# Mutating an antibody Fv against Cyanovirin-N

The target was Cyanovirin-N from *Roridomyces roridus*, possibly a single domain of the protein. Its modelled site ran across several strands and an adjoining loop, mixing hydrophobic side chains, charged groups and exposed backbone.

Target sequence: MSFSQSSEDIRMEGPVLHARCRDEEGNWHHSSLNLNDFLGNNDGRLDPEGSNFFETCSGCGMNGSSIIAVLRQVDGSYDEVVMDLDQLIGNDNGRLVRA

Starting Fv: VH: QVQLQHSGGGLEQPGGSLRISCAASGFDIKYEVMSWVRQAPGKGLQWVSTINSGGGSTHYADSVRGRFTVSRDTSKNMVYLQMNSLRVEDTALYYCVKLDYGSDFWGQGTLVTVSS VL: DIQMTQSPATLSVSPGETVTLSCRASQSIRLLLAWYRHKAGQAPMILVSGATNRASGAPARFSGSGYGTEFTLTITSLQSEDFAVYYCLQLSPSSRTFGQGTKVEVK

Here is the predicted structure of the unmutated complex.
């Protein structure tokens, strides 16, 4: 089950993803995961092979399971990018983890 | 410390030309987005033009497109605005601005007056 | 060019009040919006970037929200330095547009 199907109140605070995640027994836990640790900015694209995307991000938020981020491109301009996090993020018994 | 030193302002007639410039110190404009913003007397802020880093692509407000040209000399750390076919409505205090994600720096501005 | 419309044009308030300023775009600008405070005789100060991200150095009493065409700046517990003109700015890769400004003045 994707983290988005087993979690609610999904939001960003800076680079940190927050959610209330359901464990295997049906209990709810607040969990967070710092996306700076494993998302980078590659010419205005979120890069799951990089890190520290927020250093060149002017703002971000969530739309469903997708992060929306405003990222700096190589020419210095900023534009919005969208990435679905369900393939990258999981819920391990009430805890957000990288999948 | 970051500084943006303006020069080249003054009085021109409608249809005339003027070049204003901005000397940057404390950072390298090669890696920064630099913009011109103006404020007409009693009016709000108006973006005029931008020169991006990396290749230096240029962008203009509709009101100045085709009349104004932004350029830079990265070896001298200078930004320029060439203003042609000046109109009375171009009268304003012109700011050179280092625009970046959350870290803007504004110069003191230079006055351009266009009147007959 | 995208038009940015701010409301109200002028807001008269007392220190310590909480206020909300509005900005509307003529078409969707997604999250590509910044807020500035401009005090007379000083350079404009960025307060919010990416519609919702408080800029480095901006006081914690400032917060932004919105997406698409409707945006707000909220100032809690107004301080004396907050009596100023506030601008929203749309920032796309190829264009920028300031709103006309909202003047916040002491009642």
């Amino acid at each position: 089950m994707s983290f988005s199907q087993s979690s609610e109140d999904i939001r960003m605070e800076g680079p940190v993803l927050h959610a209330r995640c359901r464990d295997e027994e049906g209990n709810w836990h607040h969990s967070s995961l710092n996306l700076n640790d494993f998302l980078g900015n590659n010419d205005g694209r979120l890069d799951p092979e990089g890190s520290n995307f927020f250093e060149t991000c002017s703002g971000c938020g969530m739309n469903g399971s997708s992060i929306i981020a405003v990222l700096r491109q190589v020419d210095g301009s900023y534009d919005e990018v969208v990435m679905d996090l369900d393939q990258l993020i999981g819920n391990d018994n009430g805890r957000l983890v990288r999948a | 410390q970051v500084q943006l030193q303006h020069s080249g302002g003054g009085l021109e007639q409608p249809g005339g030309s003027l070049r204003i410039s901005c000397a940057a110190s404390g950072f390298d404009i090669k890696y920064e987005v630099m913009s011109w913003v103006r404020q007409a007397p009693g009016k709000g802020l108006q973006w005029v033009s931008t020169i991006n880093s990396g290749g230096g692509s240029t962008h203009y407000a509709d009101s100045v497109r085709g009349r104004f040209t932004v350029s830079r000399d990265t070896s001298k750390n200078m930004v320029y605005l060439q203003m042609n076919s000046l109109r009375v409505e171009d009268t304003a205090l012109y700011y050179c601005v280092k625009l970046d994600y959350g870290s803007d720096f504004w110069g003191q501005g230079t006055l351009v007056t266009v009147s007959s | 060019d995208i038009q940015m419309t701010q409301s109200p044009a002028t807001l008269s308030v007392s220190p310590g009040e909480t206020v909300t300023l509005s900005c509307r775009a003529s078409q969707s600008i997604r999250l590509l919006l910044a807020w500035y405070r401009h005090k007379a005789g000083q350079a404009p100060m960025i307060l919010v970037s990416g519609a919702t991200n408080r800029a480095s150095g901006a006081p914690a009493r400032f917060s932004g929200s919105g997406y698409g065409t409707e945006f707000t700046l909220t100032i809690t517990s107004l301080q004396s330095e907050d009596f100023a003109v506030y601008y929203c700015l749309q920032l796309s890769p190829s264009s920028r547009t300031f709103g006309q400004g909202t003047k916040v003045e002491v009642k």

All structures and outcomes here were computed, not measured at the bench. Binder residues are labelled VH or VL, and numbering runs sequentially along each chain. The parent means the best design at the time of each trial.

In the starting model, VH met target Arg72, Asp75, Gly76 and Tyr78. VL covered target Cys60, Ile68, Val70, Asp79 and Glu80, and both chains touched target Ser58.

## Trial 1

VH p.Tyr101Arg with VL p.Pro93Tyr underperformed the parent in silico. VH Tyr101, in CDR-H3, had rested against target Ser58 and Tyr78, and VL Pro93, in CDR-L3, against target Asp79. The variant could not be placed reliably. Trading an aromatic ring for a flexible cation may have hurt, but either mutation could have been responsible.

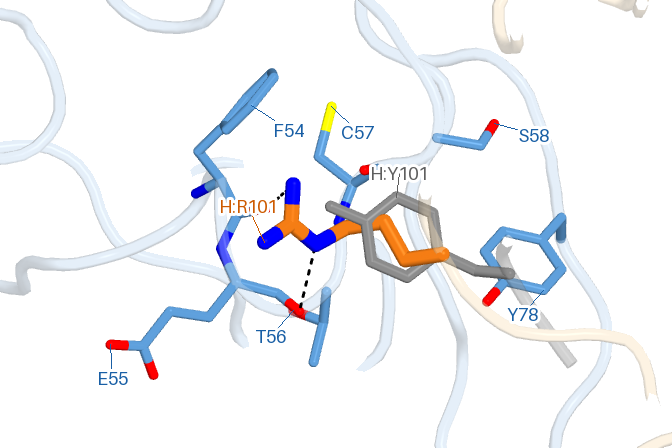
VH p.Tyr101Arg near target Ser58 and Tyr78, with the old side chain gray, the new one orange and target residues blue. Dashes in these pictures mark polar contacts in a single prediction; only those that persist from model to model count as bonds in the text.

## Trial 2

VL p.Leu32Met was inferior by the score. The CDR-L1 leucine had lain against target Val70 and Asp79, and methionine left the binding mode uncertain. Since both are hydrophobic, leucine's branched shape probably mattered.

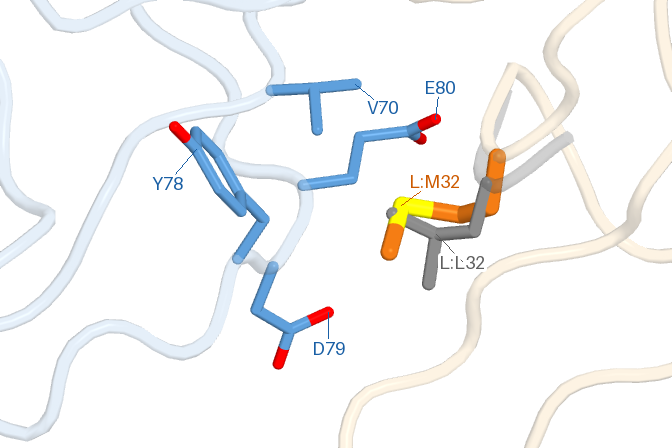
VL p.Leu32Met beside target Val70, Tyr78 and Asp79.

## Trial 3

Together, VL p.Gly50Ile and VL p.Asn53Gln underperformed in silico. In CDR-L2, VL Gly50 had shared a backbone-to-backbone hydrogen bond with target Ser58, which VL Asn53 also touched. No dependable complex emerged. A branched side chain may have crowded that close backbone approach, although its effect was not isolated.

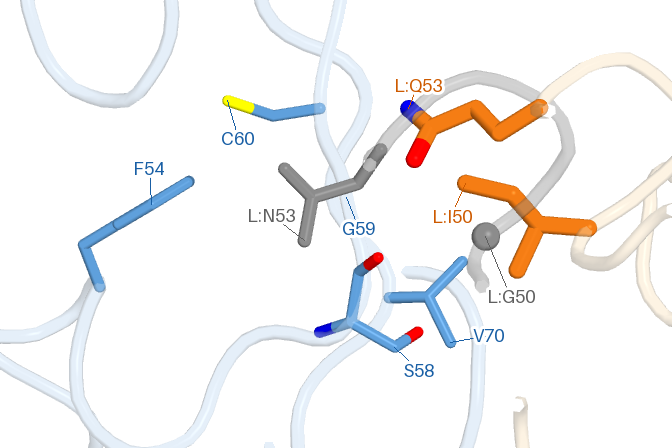
VL p.Gly50Ile and p.Asn53Gln near target Phe54, Ser58 and Gly59.

## Trial 4

Combining VL p.Leu31Lys with VL p.Leu91Tyr gave a design inferior by the score. VL Leu31 had covered target Cys60, Ile68 and Val70 and made a backbone hydrogen bond to target Glu80, whereas VL Leu91 only grazed target Tyr78. The variant had no convincing placement, plausibly because lysine brought charge to a hydrophobic patch.

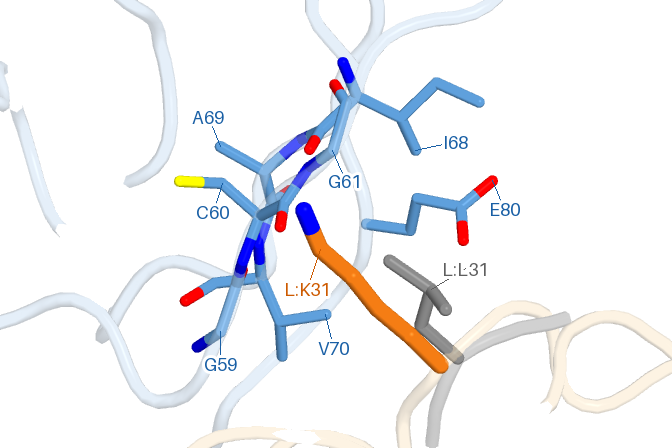
VL p.Leu31Lys overlaid on the parent's pose, near target Cys60, Ile68 and Val70.

## Trial 5

VH p.Val33Phe, VH p.Tyr101Arg and VL p.Leu32Ile scored about level with the parent, which was retained. The Fv, however, docked differently. VH Phe33 met target Asn27 and His29 instead of Gly76. VH Arg101 touched target His29 and hydrogen-bonded to the backbone of target Asn93 and Gly94, while VL Ile32 had no consistent partner. The tie therefore said little about the original site.

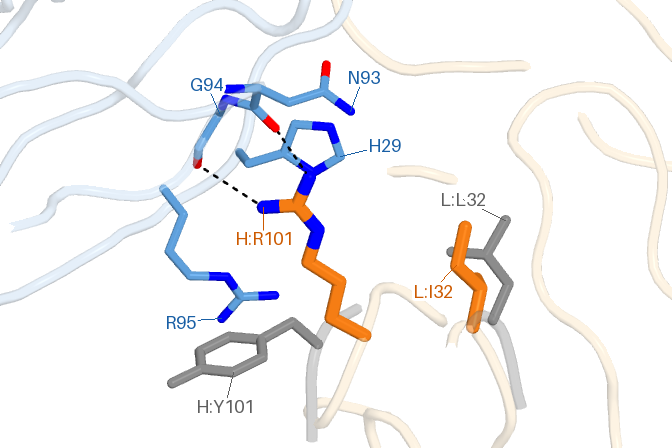
VH p.Tyr101Arg and VL p.Leu32Ile, with the parent overlaid on the new pose, near target His29, Asn93 and Gly94.

## Trial 6

With VL p.Leu31Tyr and VL p.Pro93Leu, the Fv underperformed in silico. VL Leu31 had occupied the hydrophobic patch around target Ile68, and VL Pro93 had touched target Asp79. The new model was too uncertain to assign contacts. Tyrosine may have been too bulky for the patch, though the second mutation clouded that reading.

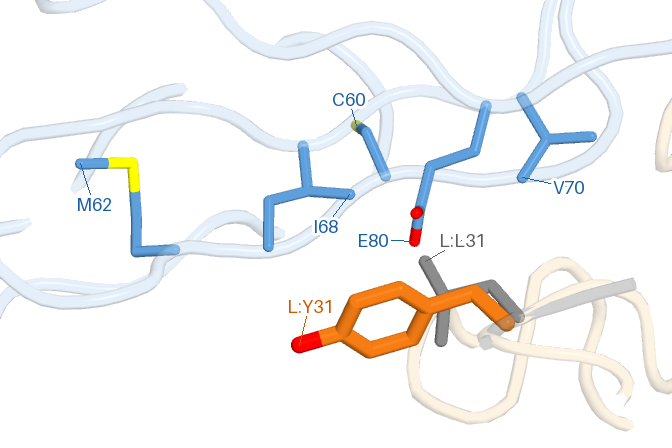
VL p.Leu31Tyr among target Cys60, Ile68, Val70 and Glu80.

## Trial 7

VH p.Ser53Ala outperformed the parent in silico and was carried forward. This CDR-H2 residue kept its backbone-to-backbone hydrogen bond with target Asp75. It gave up the hydroxyl's bonds to the backbone of target Asp75 and Gly76, and instead packed against that aspartate. Those bonds may not have repaid the cost of stripping water from the hydroxyl.

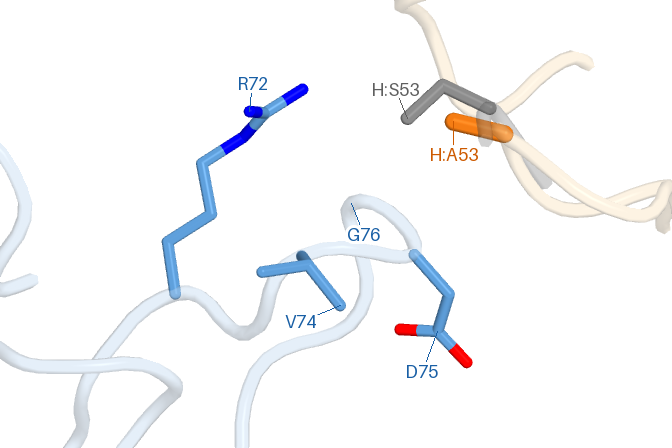
VH p.Ser53Ala beside target Asp75 and Gly76.

## Trial 8

The pair VH p.Tyr101Glu and VL p.Ser49Arg proved inferior by the score. VH Glu101 still touched target Ser58 and Tyr78 and added Thr56. In the framework, VL Arg49 stayed against target Ser58 but lacked serine's hydrogen bond to its backbone. Elsewhere, VH Glu32 lost a salt bridge to target Arg72, and VH Asp100 its hydrogen bond to target Tyr78, suggesting a wider disturbance of the polar network.

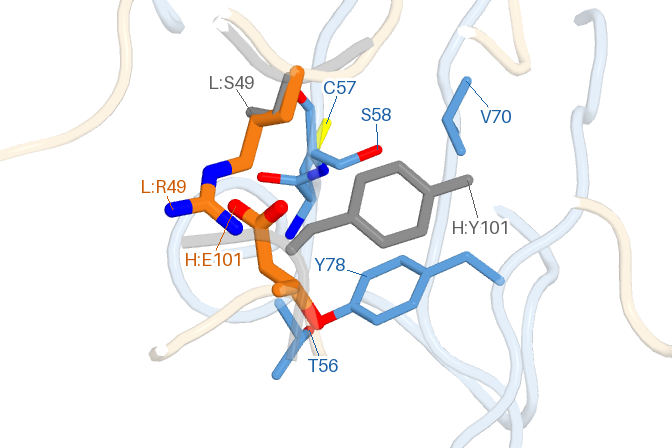
VH p.Tyr101Glu and VL p.Ser49Arg near target Thr56, Ser58 and Tyr78.

## Trial 9

VH p.Ser57Pro plus VL p.Gly50Arg underperformed by a wide margin in silico. VH Ser57 had no regular contact, while VL Gly50 had bonded to the backbone of target Ser58. No trustworthy arrangement was found. Arginine may not have fitted in glycine's space, or proline may have distorted CDR-H2.

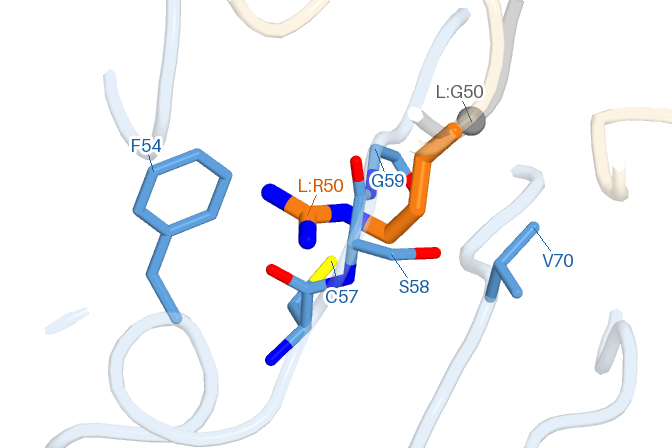
VL p.Gly50Arg overlaid on the parent's pose, near target Ser58, Gly59 and Val70.

## Trial 10

Introducing VH p.Val33Lys and VL p.Pro93Phe made the design far inferior by the score. VH Val33, in CDR-H1, had sat against target Gly76, and VL Pro93 against target Asp79. Both replacements were larger and one was charged, but without a credible complex the cause remained open.

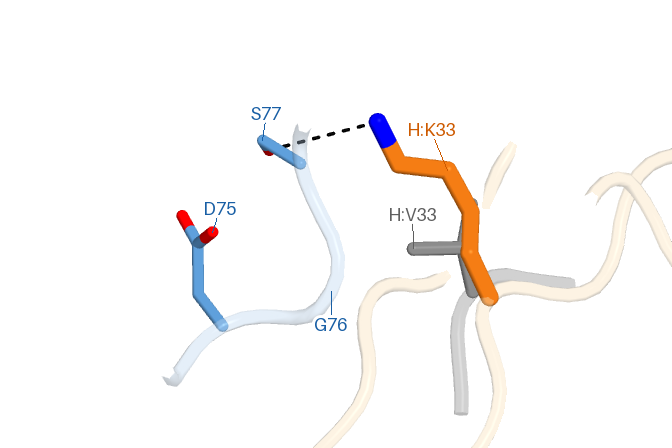
VH p.Val33Lys near target Asp75, Gly76 and Ser77.

## Trial 11

VH p.Val33Gln, VH p.Tyr101Phe and VL p.Leu91Phe were jointly superior by the score, and all entered the parent. VH Gln33 stayed on target Gly76, and VH Phe101 kept target Tyr78 while leaving Ser58. VL Phe91 pressed against target Val70 and Tyr78, where leucine had hardly reached the tyrosine. Fuller hydrophobic packing was a plausible explanation, though no mutation was tested alone.

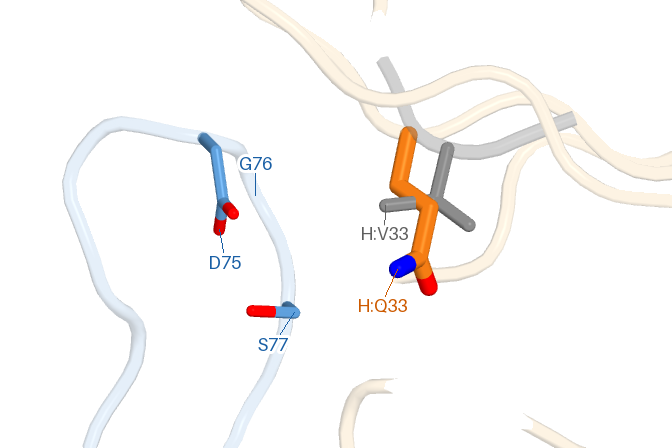
VH p.Val33Gln near target Asp75, Gly76 and Ser77.

## Trial 12

A variant carrying VH p.Gln33Leu, VL p.Gly50Thr and VL p.Phe91Val greatly underperformed in silico. VH Leu33 added target Ser77, and VL Thr50 touched target Ser58, Gly59 and Val70 while bonding to the serine's backbone. However, VL Val91 fell out of contact, VL Leu31 left target Ile68, and VL Ser49 no longer packed against target Ser58. The new contacts apparently could not offset the missing ring and loosened packing.

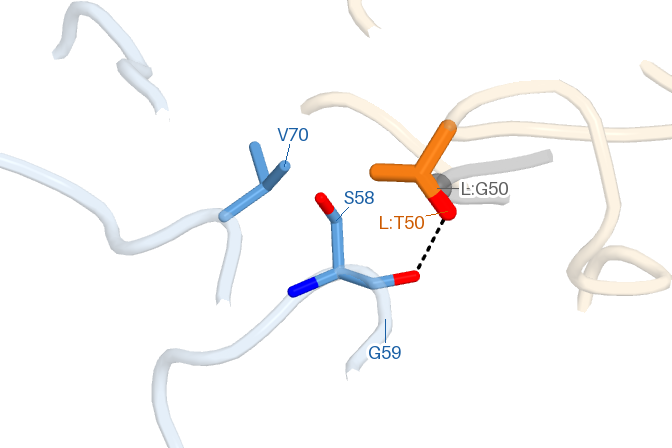
VL p.Gly50Thr beside target Ser58, Gly59 and Val70.

## Trial 13

VH p.Gly102Pro with VL p.Asn53Arg outperformed the parent in silico and replaced it. VL Asn53 had touched target Phe54, Ser58 and Gly59. Arginine, a long hydrogen-bond donor, kept the first two contacts and bonded to the backbone of target Phe54 and Cys57.

VH Pro102, like the glycine, had no lasting contact but may have stiffened CDR-H3. Hydrogen bonds also appeared from the VH Phe101 backbone to target Tyr78 and from VL Ser49 to target Ser58. Either mutation could have contributed.

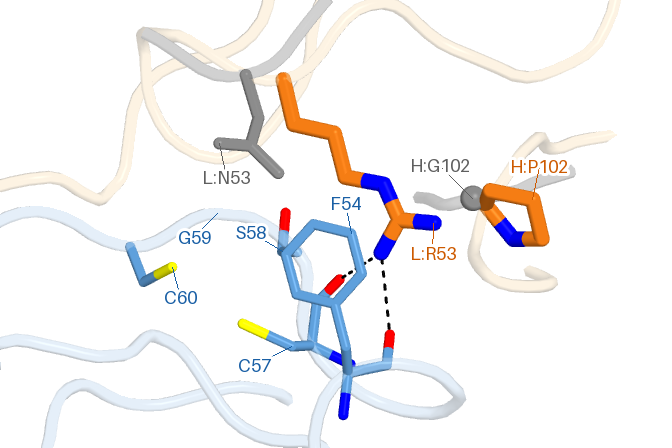
VL p.Asn53Arg and VH p.Gly102Pro with target Phe54, Cys57 and Ser58.

## Trial 14

By the score, VH p.Asn52Val with VL p.Arg30Leu was far inferior. VH Val52 still touched target Asp75, and VL Leu30 still touched target Glu80, but arginine's salt bridge to target Asp79 disappeared. VL Tyr67 also lost its hydrogen bond to target Glu80. Removing a positive charge beside this acidic pair seemed the likelier cause.

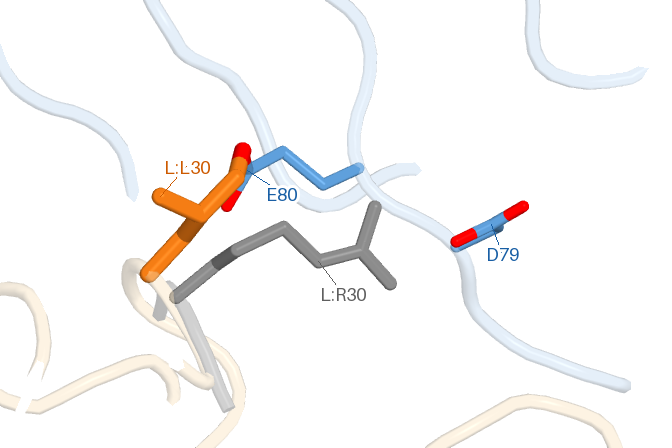
VL p.Arg30Leu beside target Asp79 and Glu80.

## Trial 15

VL p.Ile29Val and VL p.Pro93Lys came out superior by the score, and both were kept. Neither residue at VL position 29 engaged the target consistently. VL Lys93 exchanged proline's contact with target Asp79 for glancing approaches to target Gln73, Asp75, Ser77 and Tyr78. A cation might suit this acidic neighbourhood, but the contacts did not explain the gain.

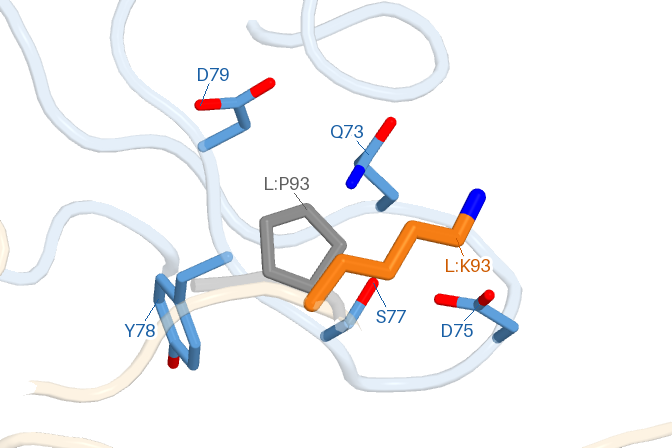
VL p.Pro93Lys near target Gln73, Asp75, Ser77 and Asp79.

## Trial 16

VH p.Asn52His left the score essentially unchanged and was not adopted. Histidine kept the contact with target Asp75 and added Ser77, while VH Gln33 gained a hydrogen bond to the backbone of target Gly76. These extra contacts brought no predicted advantage.

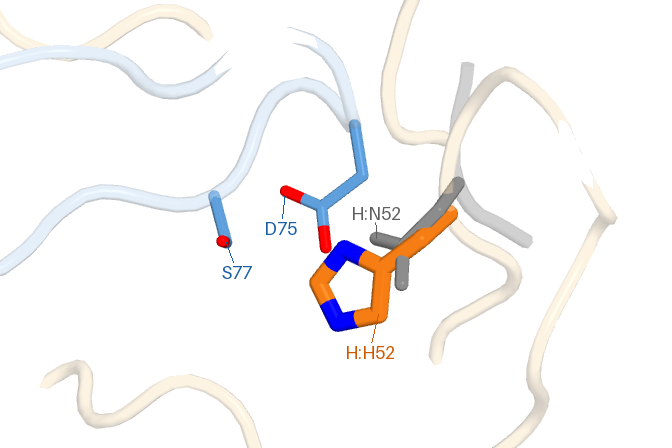
VH p.Asn52His beside target Asp75 and Ser77.

## Trial 17

VH p.Asn52His with VH p.Gly54Tyr roughly matched the parent in silico, so the parent stayed. The histidine behaved as before, and VH Tyr54 reached target Val74, where glycine had no settled contact. That addition may have been too peripheral to matter.

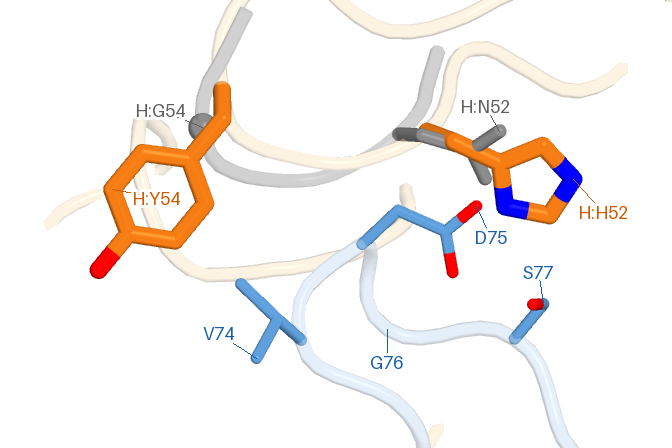
VH p.Asn52His and p.Gly54Tyr near target Val74, Asp75 and Ser77.

## What the predictions favor

The best design came from trial 15 and was far superior to the start by the score, with a confidently modelled interface. It carried p.Val33Gln, p.Ser53Ala, p.Tyr101Phe and p.Gly102Pro in VH, and p.Ile29Val, p.Asn53Arg, p.Leu91Phe and p.Pro93Lys in VL.

Final Fv: VH: QVQLQHSGGGLEQPGGSLRISCAASGFDIKYEQMSWVRQAPGKGLQWVSTINAGGGSTHYADSVRGRFTVSRDTSKNMVYLQMNSLRVEDTALYYCVKLDFPSDFWGQGTLVTVSS VL: DIQMTQSPATLSVSPGETVTLSCRASQSVRLLLAWYRHKAGQAPMILVSGATRRASGAPARFSGSGYGTEFTLTITSLQSEDFAVYYCLQFSKSSRTFGQGTKVEVK

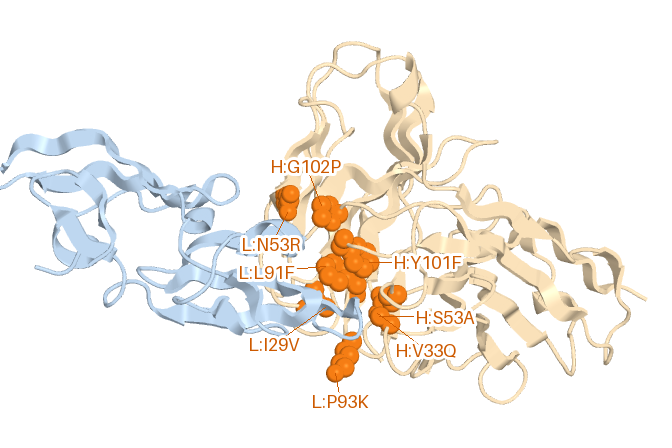
The final complex, with the target pale blue, the binder pale orange and side chains changed from the start as orange spheres.

The predictions favored a hydrophobic centre, with VL Leu31 and Leu32 around target Val70, and aromatic rings at VH 101 and VL 91 against target Tyr78. Complementary charges flanked it: VH Glu32 and Asp100 for target Arg72, and VL Arg30 for target Asp79. Near target backbone, they favored small residues at close range (VH Ala53, VL Ser49 and VL Gly50) and a long donor at VL 53.

Designs fared worse with larger residues at VL 49 or 50, lysine or tyrosine at VL 31, methionine at VL 32, or loss of the VL Arg30 charge or VL Phe91 ring. Most of these changes came in combinations, so the firmest single-position preferences were alanine over serine at VH 53 and leucine over methionine at VL 32.